# Side-chain changes in an antibody Fv against Group-specific protein

The target was Group-specific protein: MRLEYRLNDEAKQYPALWNYADISVSEAVARMTCEYFIKEGDTYVVTATAMDPDRTAVLYVQKETFFDDPSEPTYSHIGFEIRELQGADSILIESKDVWNHEEILSSLHSDILYIQRNGMPMEFTLDSREIDEDRKCYVYYGKFTGEHR

The starting Fv, numbered sequentially along each chain, was: VH: EVQLQESGPSLVKPSQTLSLTCSVTGDSIHLRLWSWIRKFPGNKLEYMGYITRSGNTFYHPSLKSRISITRDTSKNQHYLQLSSVTTEDTATYYCANLSRGYWGEGTLVTVSA VL: DIVLTQSPATLSVTPGDSVSLSCRASQSVGNRLHWYQQKSHESPRLLIKYANTLMSGIPSRFSGSGSGTDFTLSINSVETEDFGMYFCQQGLSDPVTFGGGTKLEIK

The two are predicted to dock like this:
């Protein structure tokens, strides 16, 4: 299916910034779930999603520019990171490199994950999600609640 | 460019609630987390807590019974409330985003009878 | 809480001197150690993130080193605008904590 990122700028009639002519439905769903999109050193914040009449998935974005930590890992296929938000930093809790989007969709879409810590499945709640094309990964940002299952 | 500005009363009486507003201007939509920090006389910095873009909060354990951090996304503002203040709460209060190093100008709050 | 101990408390120097400021953590913080400058009546200014990454717009005479528990901020050829307070800050574990500071003053 076709997917486009369009600048959320009515005065410019929402110009397409990036387009993907032939992506899987699973990738389109994963991207549409993410509030943030990183490409070529820029961060884009997704403000709305839509399906156009021609069945194009559309993500409307605002562009932001900032510097990130250059030492963060890059993935070979599809990275999936779980990161805990802290007051100053985000802390990598776990990561994996998977072969297809189907392997991460249920986790990426979930409001709650259970993460093994010291043999206990600890409750981890969603804050936000990101696709980082520069690192080839999705990032699930959240916080441990202190509860366990 | 992101700008932060604290506002609120500069004088608060003991036992009252200190209420401060952080107003954020500029291209701030990508920022995920907003902190409150205070600096005591003698240059000691104390982290107070944060609120995330999604509304999740963290409070320093020593303040947890007295602190509330809230936000109004339509006004691009974040709020600090600290109840039951004493003279030991006299400090300069900052709002900040620590990941990018953005700090407000700070506002001195004096607690005295 | 992770305690950050800065030394020396005060460092008196002449412009042109090179200096090193120490920050020691009570437990490992990996590279999650950041450095700030604060001049009188100003807000803290982030100099270095992740122990050794210089922030945009910060002069190259500033550098950072260390990992784990021992960290150093170095200033090559101190300039008159460099005088003020310097704080380290850890970001590994909430609550965020700051060091007690080092005052860099003119002699």
């Amino acid at each position: 299916m076709r997917l486009e990122y369009r600048l959320n700028d009515e005065a410019k009639q929402y110009p397409a910034l990036w387009n993907y002519a032939d992506i899987s439905v699973s990738e389109a769903v994963a991207r549409m779930t993410c509030e943030y999109f990183i490409k070529e050193g820029d961060t884009y914040v997704v403000t709305a999603t839509a399906m156009d009449p021609d069945r194009t998935a559309v993500l409307y974005v605002q562009k932001e520019t900032f510097f990130d930590d250059p030492s963060e890992p890059t993935y070979s296929h599809i990275g999936f990171e779980i990161r805990e938000l802290q007051g100053a930093d985000s802390i990598l809790i776990e990561s994996k490199d998977v072969w297809n989007h189907e392997e991460i969709l249920s986790s990426l879409h979930s409001d709650i994950l259970y993460i093994q810590r010291n043999g206990m499945p600890m409750e981890f709640t969603l804050d936000s999600r990101e696709i980082d094309e520069d690192r080839k990964c999705y990032v699930y940002y959240g916080k441990f609640t202190g509860e366990h299952r | 460019e992101v700008q932060l500005q604290e506002s609120g009363p500069s004088l608060v009486k003991p036992s009252q609630t200190l209420s401060l507003t952080c107003s954020v201007t500029g291209d701030s939509i990508h920022l995920r987390l907003w902190s409150w920090i205070r600096k005591f006389p003698g240059n000691k910095l104390e982290y107070m807590g944060y609120i995330t873009r999604s509304g999740n909060t963290f409070y320093h354990p020593s303040l947890k019974s007295r602190i509330s951090i809230t936000r109004d996304t339509s006004k691009n503002q974040h709020y600090l409330q600290l109840s039951s203040v004493t003279t030991e709460d006299t400090a300069t209060y900052y709002c900040a985003n620590l990941s990018r190093g953005y700090w407000g100008e700070g506002t001195l709050v004096t607690v005295s009878a | 809480d992770i305690v950050l101990t800065q030394s020396p408390a005060t460092l008196s120097v002449t412009p042109g001197d090179s200096v090193s400021l120490s920050c020691r953590a009570s437990q490992s913080v990996g590279n999650r150690l950041h450095w700030y400058q604060q001049k009188s009546h100003e807000s803290p200014r982030l100099l270095i993130k992740y122990a050794n990454t210089l922030m945009s717009g910060i002069p190259s005479r500033f550098s950072g080193s260390g990992s784990g528990t021992d960290f150093t901020l170095s200033i090559n050829s101190v300039e008159t605008e460099d005088f003020g307070m310097y704080f380290c800050q850890q970001g590994l574990s909430d609550p965020v904590t700051f060091g007690g500071g080092t005052k860099l003053e003119i002699k």

All structures and effects on binding were computed, and none was measured.

## 1. H:N56→R, L:R32→G and L:S56→R

Combining H:N56→R in the heavy chain with L:R32→G and L:S56→R in the light chain ranked worse than the starting design, which remained the parent. L:R32, in CDR-L1, had formed a salt bridge with target D89, lain against I91 and hydrogen-bonded to the S90 backbone (unprefixed residues are the target's). Glycine kept none of this.

H:R56, in CDR-H2, gained hydrogen bonds to T125 and the L126 backbone, while L:56 made no lasting contact in either form. The pose also shifted. Removing the CDR-L1 arginine was a plausible cost, but it was not tested alone.

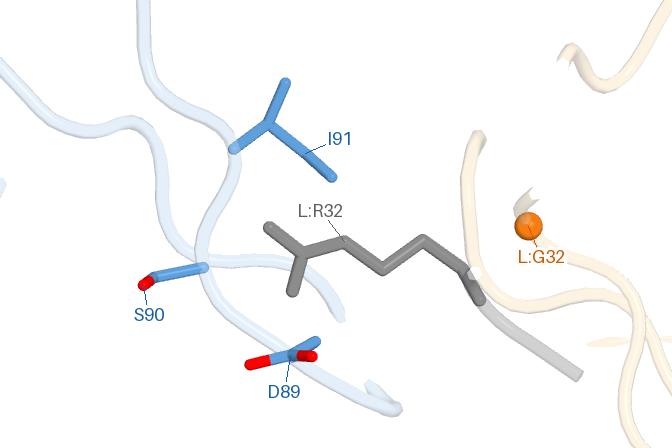
L:R32→G beside target D89, S90 and I91, with the old side chain in gray, the new in orange and the target's residues in blue. Dashes in these pictures mark polar contacts in a single prediction; the discussion ignores those that don't recur across predictions.

## 2. H:H30→R

Computed binding went up with H:H30→R in CDR-H1. The histidine had simply rested against V45. Arginine formed a salt bridge with E64 and a hydrogen bond to Q62, and its backbone bonded to Y36. Its reach and positive charge probably suited this polar, acidic patch. Nearby, H:S28 and H:L31 settled against E64, although H:R32 lost its salt bridge to E130. This variant became the parent.

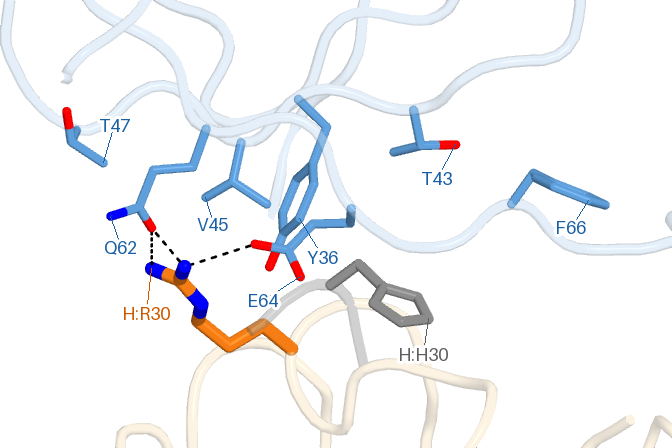
H:H30→R among target Y36, V45, Q62 and E64.

## 3. L:K49→Y

The framework change L:K49→Y scored far below the parent. Lysine had only grazed A88 and D89 in that design, whereas tyrosine leaned on F67. However, the Fv moved, and H:R30 lost its bonds to Q62 and E64. Accommodating the ring seemed to cost more elsewhere than it gained locally.

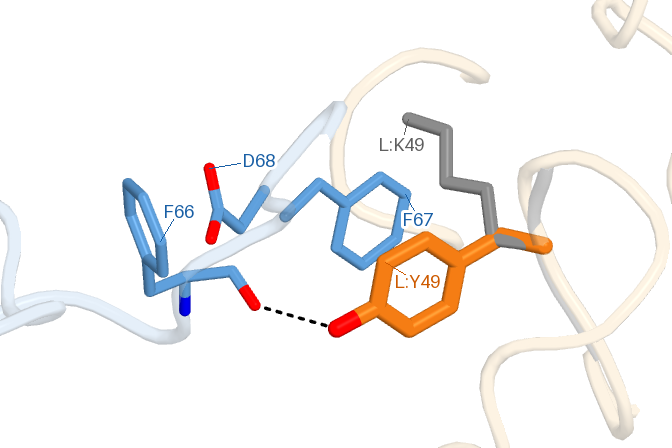
L:K49→Y near target F66, F67 and D68, with the parent superposed on the new pose.

## 4. L:G91→W

L:G91→W, in CDR-L3, ranked far worse. Glycine had lain just within reach of Q86, A88, D89 and I91, yet the much larger tryptophan only brushed Q86. Packing of H:Y50 on Q86 and H:R100 on F67 disappeared, although H:R100 gained a salt bridge to D68. There was probably too little room for an indole beside this target loop.

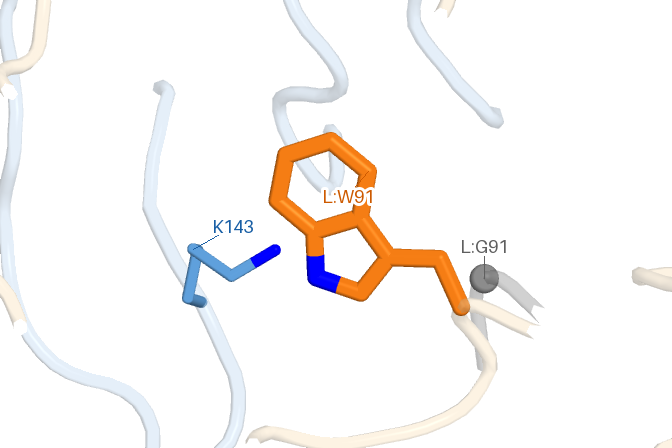
L:G91→W and target K143, with the parent overlaid on the new pose.

## 5. H:R32→K, H:Y50→K and H:S54→R

The variant carrying H:R32→K, H:Y50→K and H:S54→R was far inferior by the score. In the parent, H:R32 touched F67, H:Y50 covered Q86 and G87, and H:S54 hydrogen-bonded to both the side chain and backbone of D127. The variant could not be placed reliably on the target, so its contacts offered no explanation and no single change could be blamed.

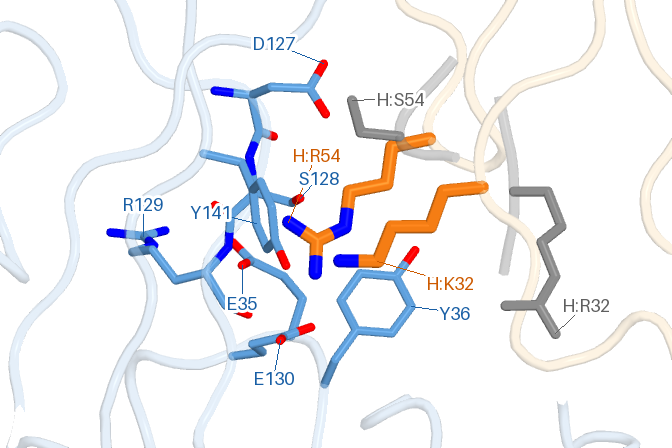
H:S54→R and H:R32→K near target Y36, D127, E130 and Y141, with the variant placed on the parent's pose.

## 6. L:D94→S

With L:D94→S in CDR-L3, computed binding went down. Aspartate had paired with K143, hydrogen-bonded to the G87 backbone and lain against Q86. Serine kept the bond from its own backbone to Q86 and made hydrogen bonds to Q86 and K143, but lost the salt bridge and the G87 bond. A neutral hydroxyl was apparently an incomplete substitute for the carboxylate.

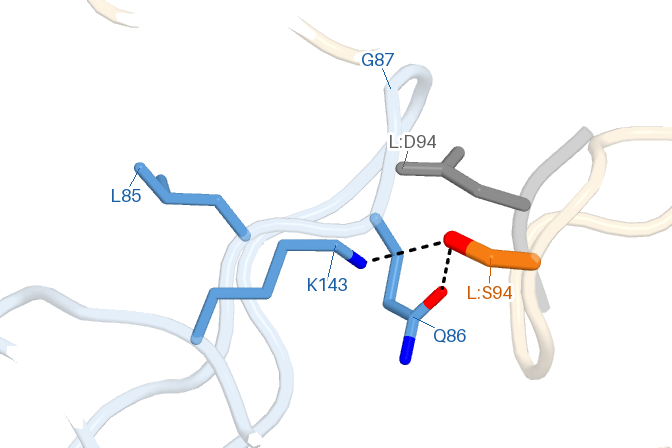
L:D94→S beside target Q86, G87 and K143.

## 7. L:D94→E

L:D94→E was expected to hurt binding greatly. Glutamate preserved the K143 salt bridge and the Q86 contacts, but the bond to the G87 backbone vanished, as did that from L:R32 to the S90 backbone. Charge alone was therefore insufficient. Taken with the serine result, this suggested that aspartate had the length to engage K143 and the loop backbone together.

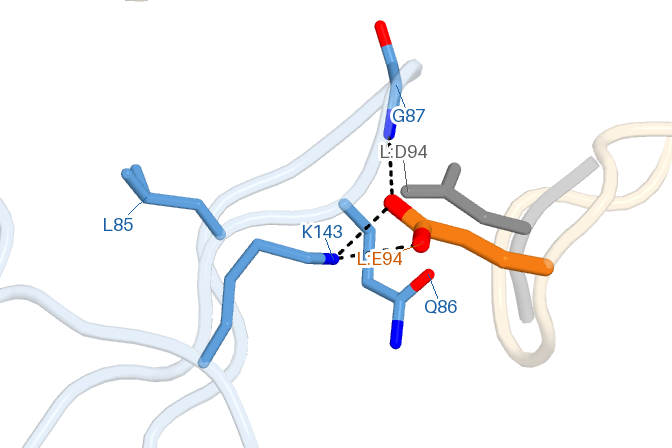
L:D94→E with target L85, Q86, G87 and K143.

## 8. H:T52→S, H:S99→Y and L:L92→I

Together, H:T52→S, H:S99→Y and L:L92→I scored about level with the parent and were not kept. In CDR-H3, where serine had only skimmed A88, H:Y99 spread across G87 to S90 and bonded to the Q86 and D89 backbones. L:I92 made firmer contact with I91. H:S52 kept the hydrogen bond to D127 without threonine's packing, and H:Y50 came off Q86. Gains and losses may have cancelled, but the contacts did not settle this.

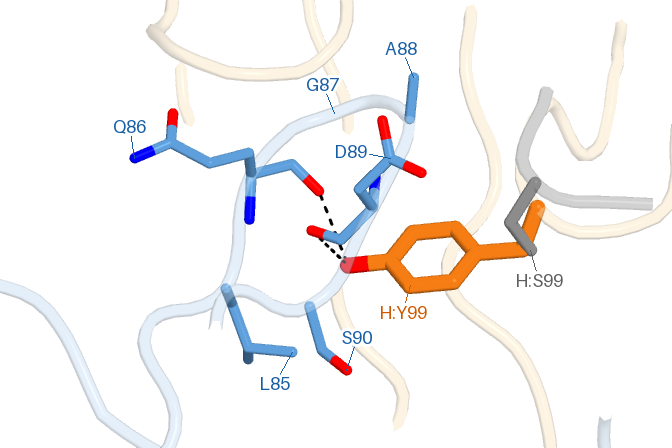
H:S99→Y along the target loop from L85 to S90.

## 9. H:S28→N, H:L31→T and H:Y50→S

Computed binding fell sharply with H:S28→N, H:L31→T and H:Y50→S. Asparagine lost the serine's hydrogen bond to E64. Threonine still touched E64 but gave up the leucine's contacts with Y36 and T43. H:S50 scarcely reached G87, where the tyrosine ring had packed. Each change removed something, so their shares of the loss could not be separated.

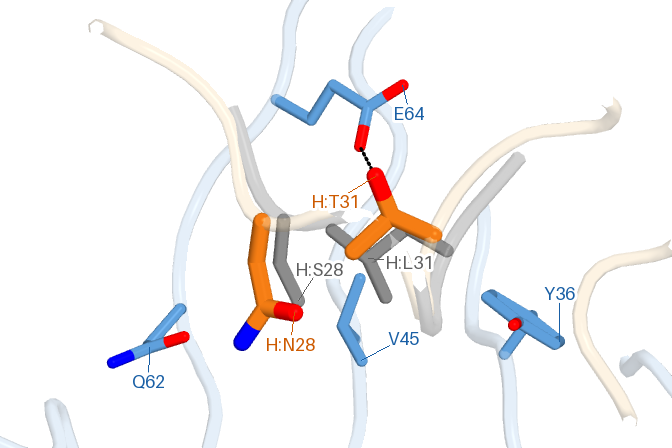
H:L31→T and H:S28→N near target Y36, V45, Q62 and E64, with the parent superposed on the new pose.

## 10. H:S54→K, L:G30→S and L:D94→E

The combination of H:S54→K, L:G30→S and L:D94→E ranked far worse. H:K54 exchanged the serine's hydrogen bonds to D127 for a salt bridge with E35, and L:30 had no stable contact before or after. L:E94 again missed the G87 backbone. Since that change had scored far below the parent alone, it could have accounted for the result, leaving the lysine's effect uncertain.

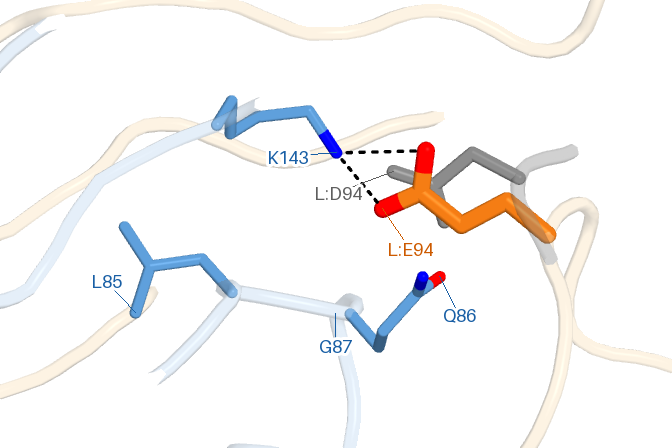
L:D94→E in the combined variant, beside target Q86, G87 and K143.

## 11. H:L31→V

H:L31→V, in CDR-H1, was far inferior to the parent by the score. Leucine had spanned Y36, T43 and E64, while the shorter valine only just met Y36. The pose changed, and H:R30 let go of Q62 and E64. Packing at H:31 may thus have helped hold the neighbouring arginine in place.

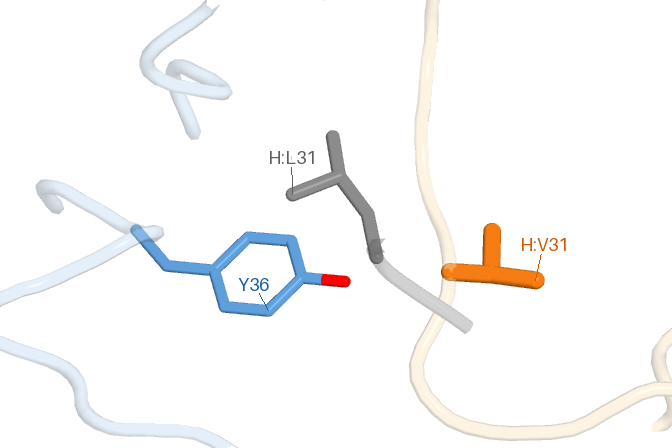
H:L31→V beside target Y36, with the parent overlaid on the new pose.

## 12. H:L31→I

On its own, H:L31→I scored far below the parent. Isoleucine matched leucine in size, yet retained only a glancing contact with Y36. H:R30 lost its bond to Q62, and the H:R53 backbone lost its bond to Y36. Branching next to the backbone, shared with valine and threonine, seemed to fit poorly in this particular parent.

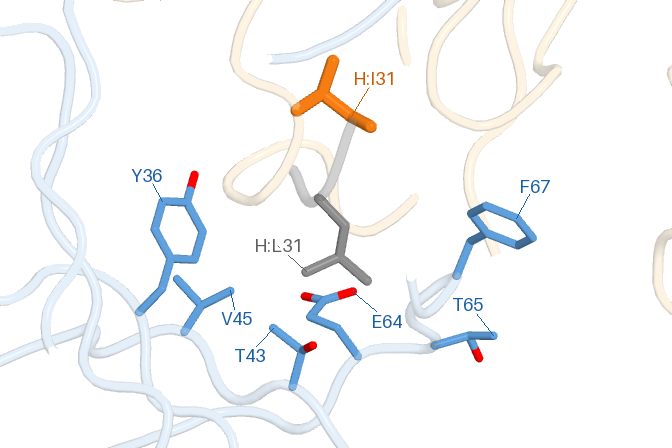
H:L31→I among target Y36, T43, V45 and E64.

## 13. H:L31→I, H:T52→S and L:G91→A

Joining H:L31→I with H:T52→S and L:G91→A ranked better, and all three were carried into the new parent. This time isoleucine sat against Y36, T43 and E64, as leucine had. H:S52 retained the D127 hydrogen bond, and L:A91 lightly touched A88 and I91. Elsewhere, H:S99 gained a backbone-to-backbone bond with A88 and H:R30 reached V45, although L:R32 lost its D89 salt bridge.

The companion changes may have adjusted the seating enough to accommodate isoleucine. Neither was tested alone, so the credit belonged to the combination.

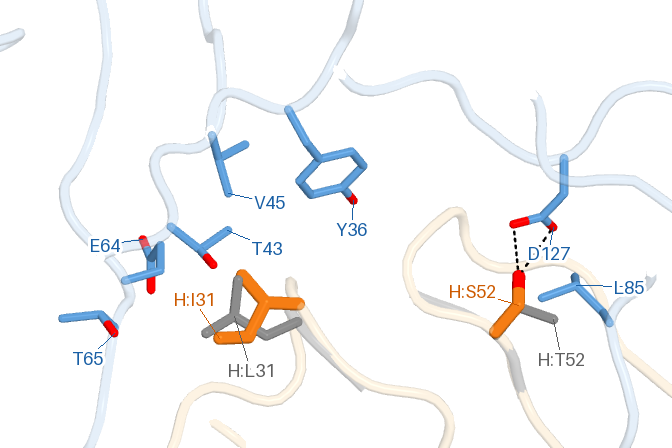
H:L31→I and H:T52→S with target Y36, T43, E64 and D127.

## 14. H:S28→Y

H:S28→Y, in CDR-H1, scored below the new parent. Tyrosine lay against E64 and T65 but lacked the serine's hydrogen bond to E64. A short hydroxyl side chain placed at the carboxylate appeared to be worth more than the ring's added surface.

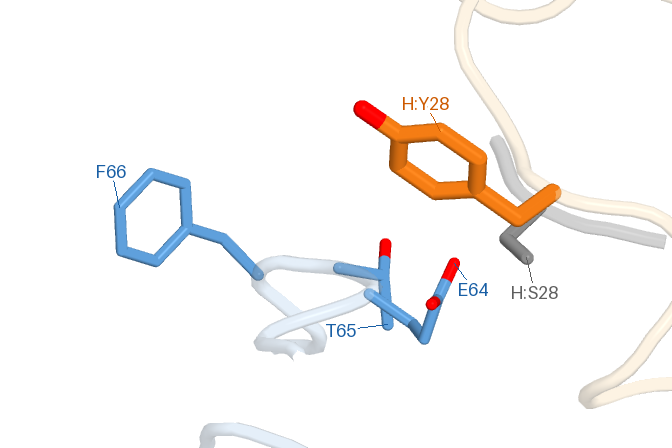
H:S28→Y beside target E64, T65 and F66.

## 15. H:R30→H

Restoring the starting residue through H:R30→H sent computed binding down steeply. Histidine rested on I38 and gave up the arginine's contacts with Y36, V45, Q62 and E64. H:I31 also came away from T43 and E64. This mirrored variant 2 and supported the idea that arginine anchored CDR-H1. The parent was retained.

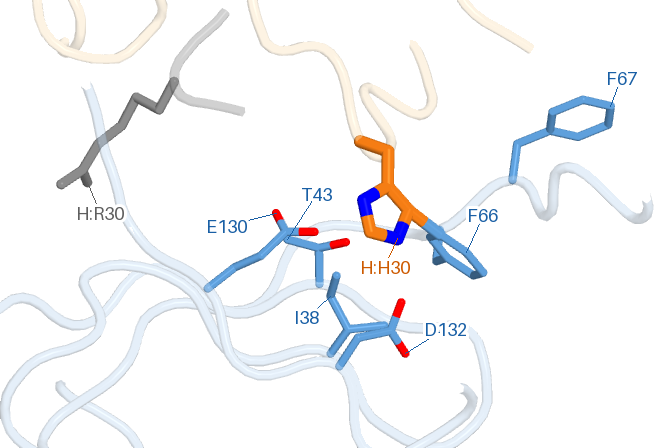
H:R30→H near target I38, T43, F66 and F67, with the parent superposed on the new pose.

## The final design

Variant 13 was the best overall and ranked far better than the start. It carried H:H30→R, H:L31→I, H:T52→S and L:G91→A, and its interface was predicted with confidence.

Its sequence was: VH: EVQLQESGPSLVKPSQTLSLTCSVTGDSIRIRLWSWIRKFPGNKLEYMGYISRSGNTFYHPSLKSRISITRDTSKNQHYLQLSSVTTEDTATYYCANLSRGYWGEGTLVTVSA VL: DIVLTQSPATLSVTPGDSVSLSCRASQSVGNRLHWYQQKSHESPRLLIKYANTLMSGIPSRFSGSGSGTDFTLSINSVETEDFGMYFCQQALSDPVTFGGGTKLEIK

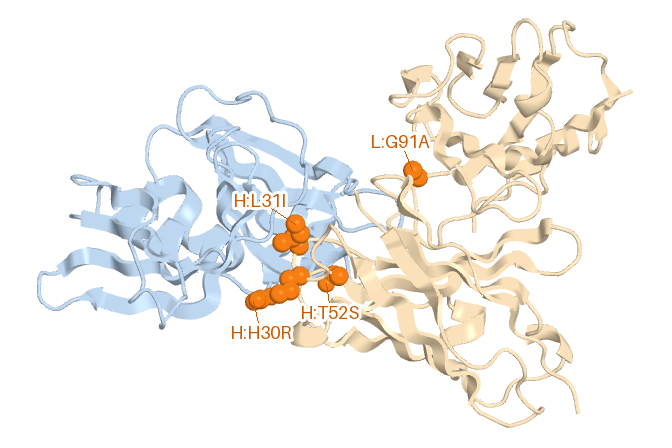
The final complex, with the target in pale blue, the Fv in pale orange and side chains differing from the start as orange spheres.

## What this target wanted from a binder

Around Y36, Q62 and E64, the predictions favored a long, positive arginine at H:30, a small hydrogen-bonding serine at H:28 and a hydrophobic residue at H:31. Leucine served there, while isoleucine was favored only alongside H:S52 and L:A91.

At D127, the modelled interface used small polar side chains at H:52, H:54 and H:56, with H:R53 pairing with nearby E130. Along the loop from Q86 to D89, it used packing from H:L33, H:Y50, H:L98 and L:V96, plus polar bonds from L:K49 and L:Y50 to D89. Most of these were not tested singly. The clearest preference in this region was for aspartate at L:94, which reached both K143 and the G87 backbone.

The predictions disfavored aromatic rings at H:28, L:49 and L:91, histidine at H:30, valine at H:31, and serine or glutamate at L:94. Even conservative swaps could carry a large computed cost, so each was best judged together with the other changes in the design.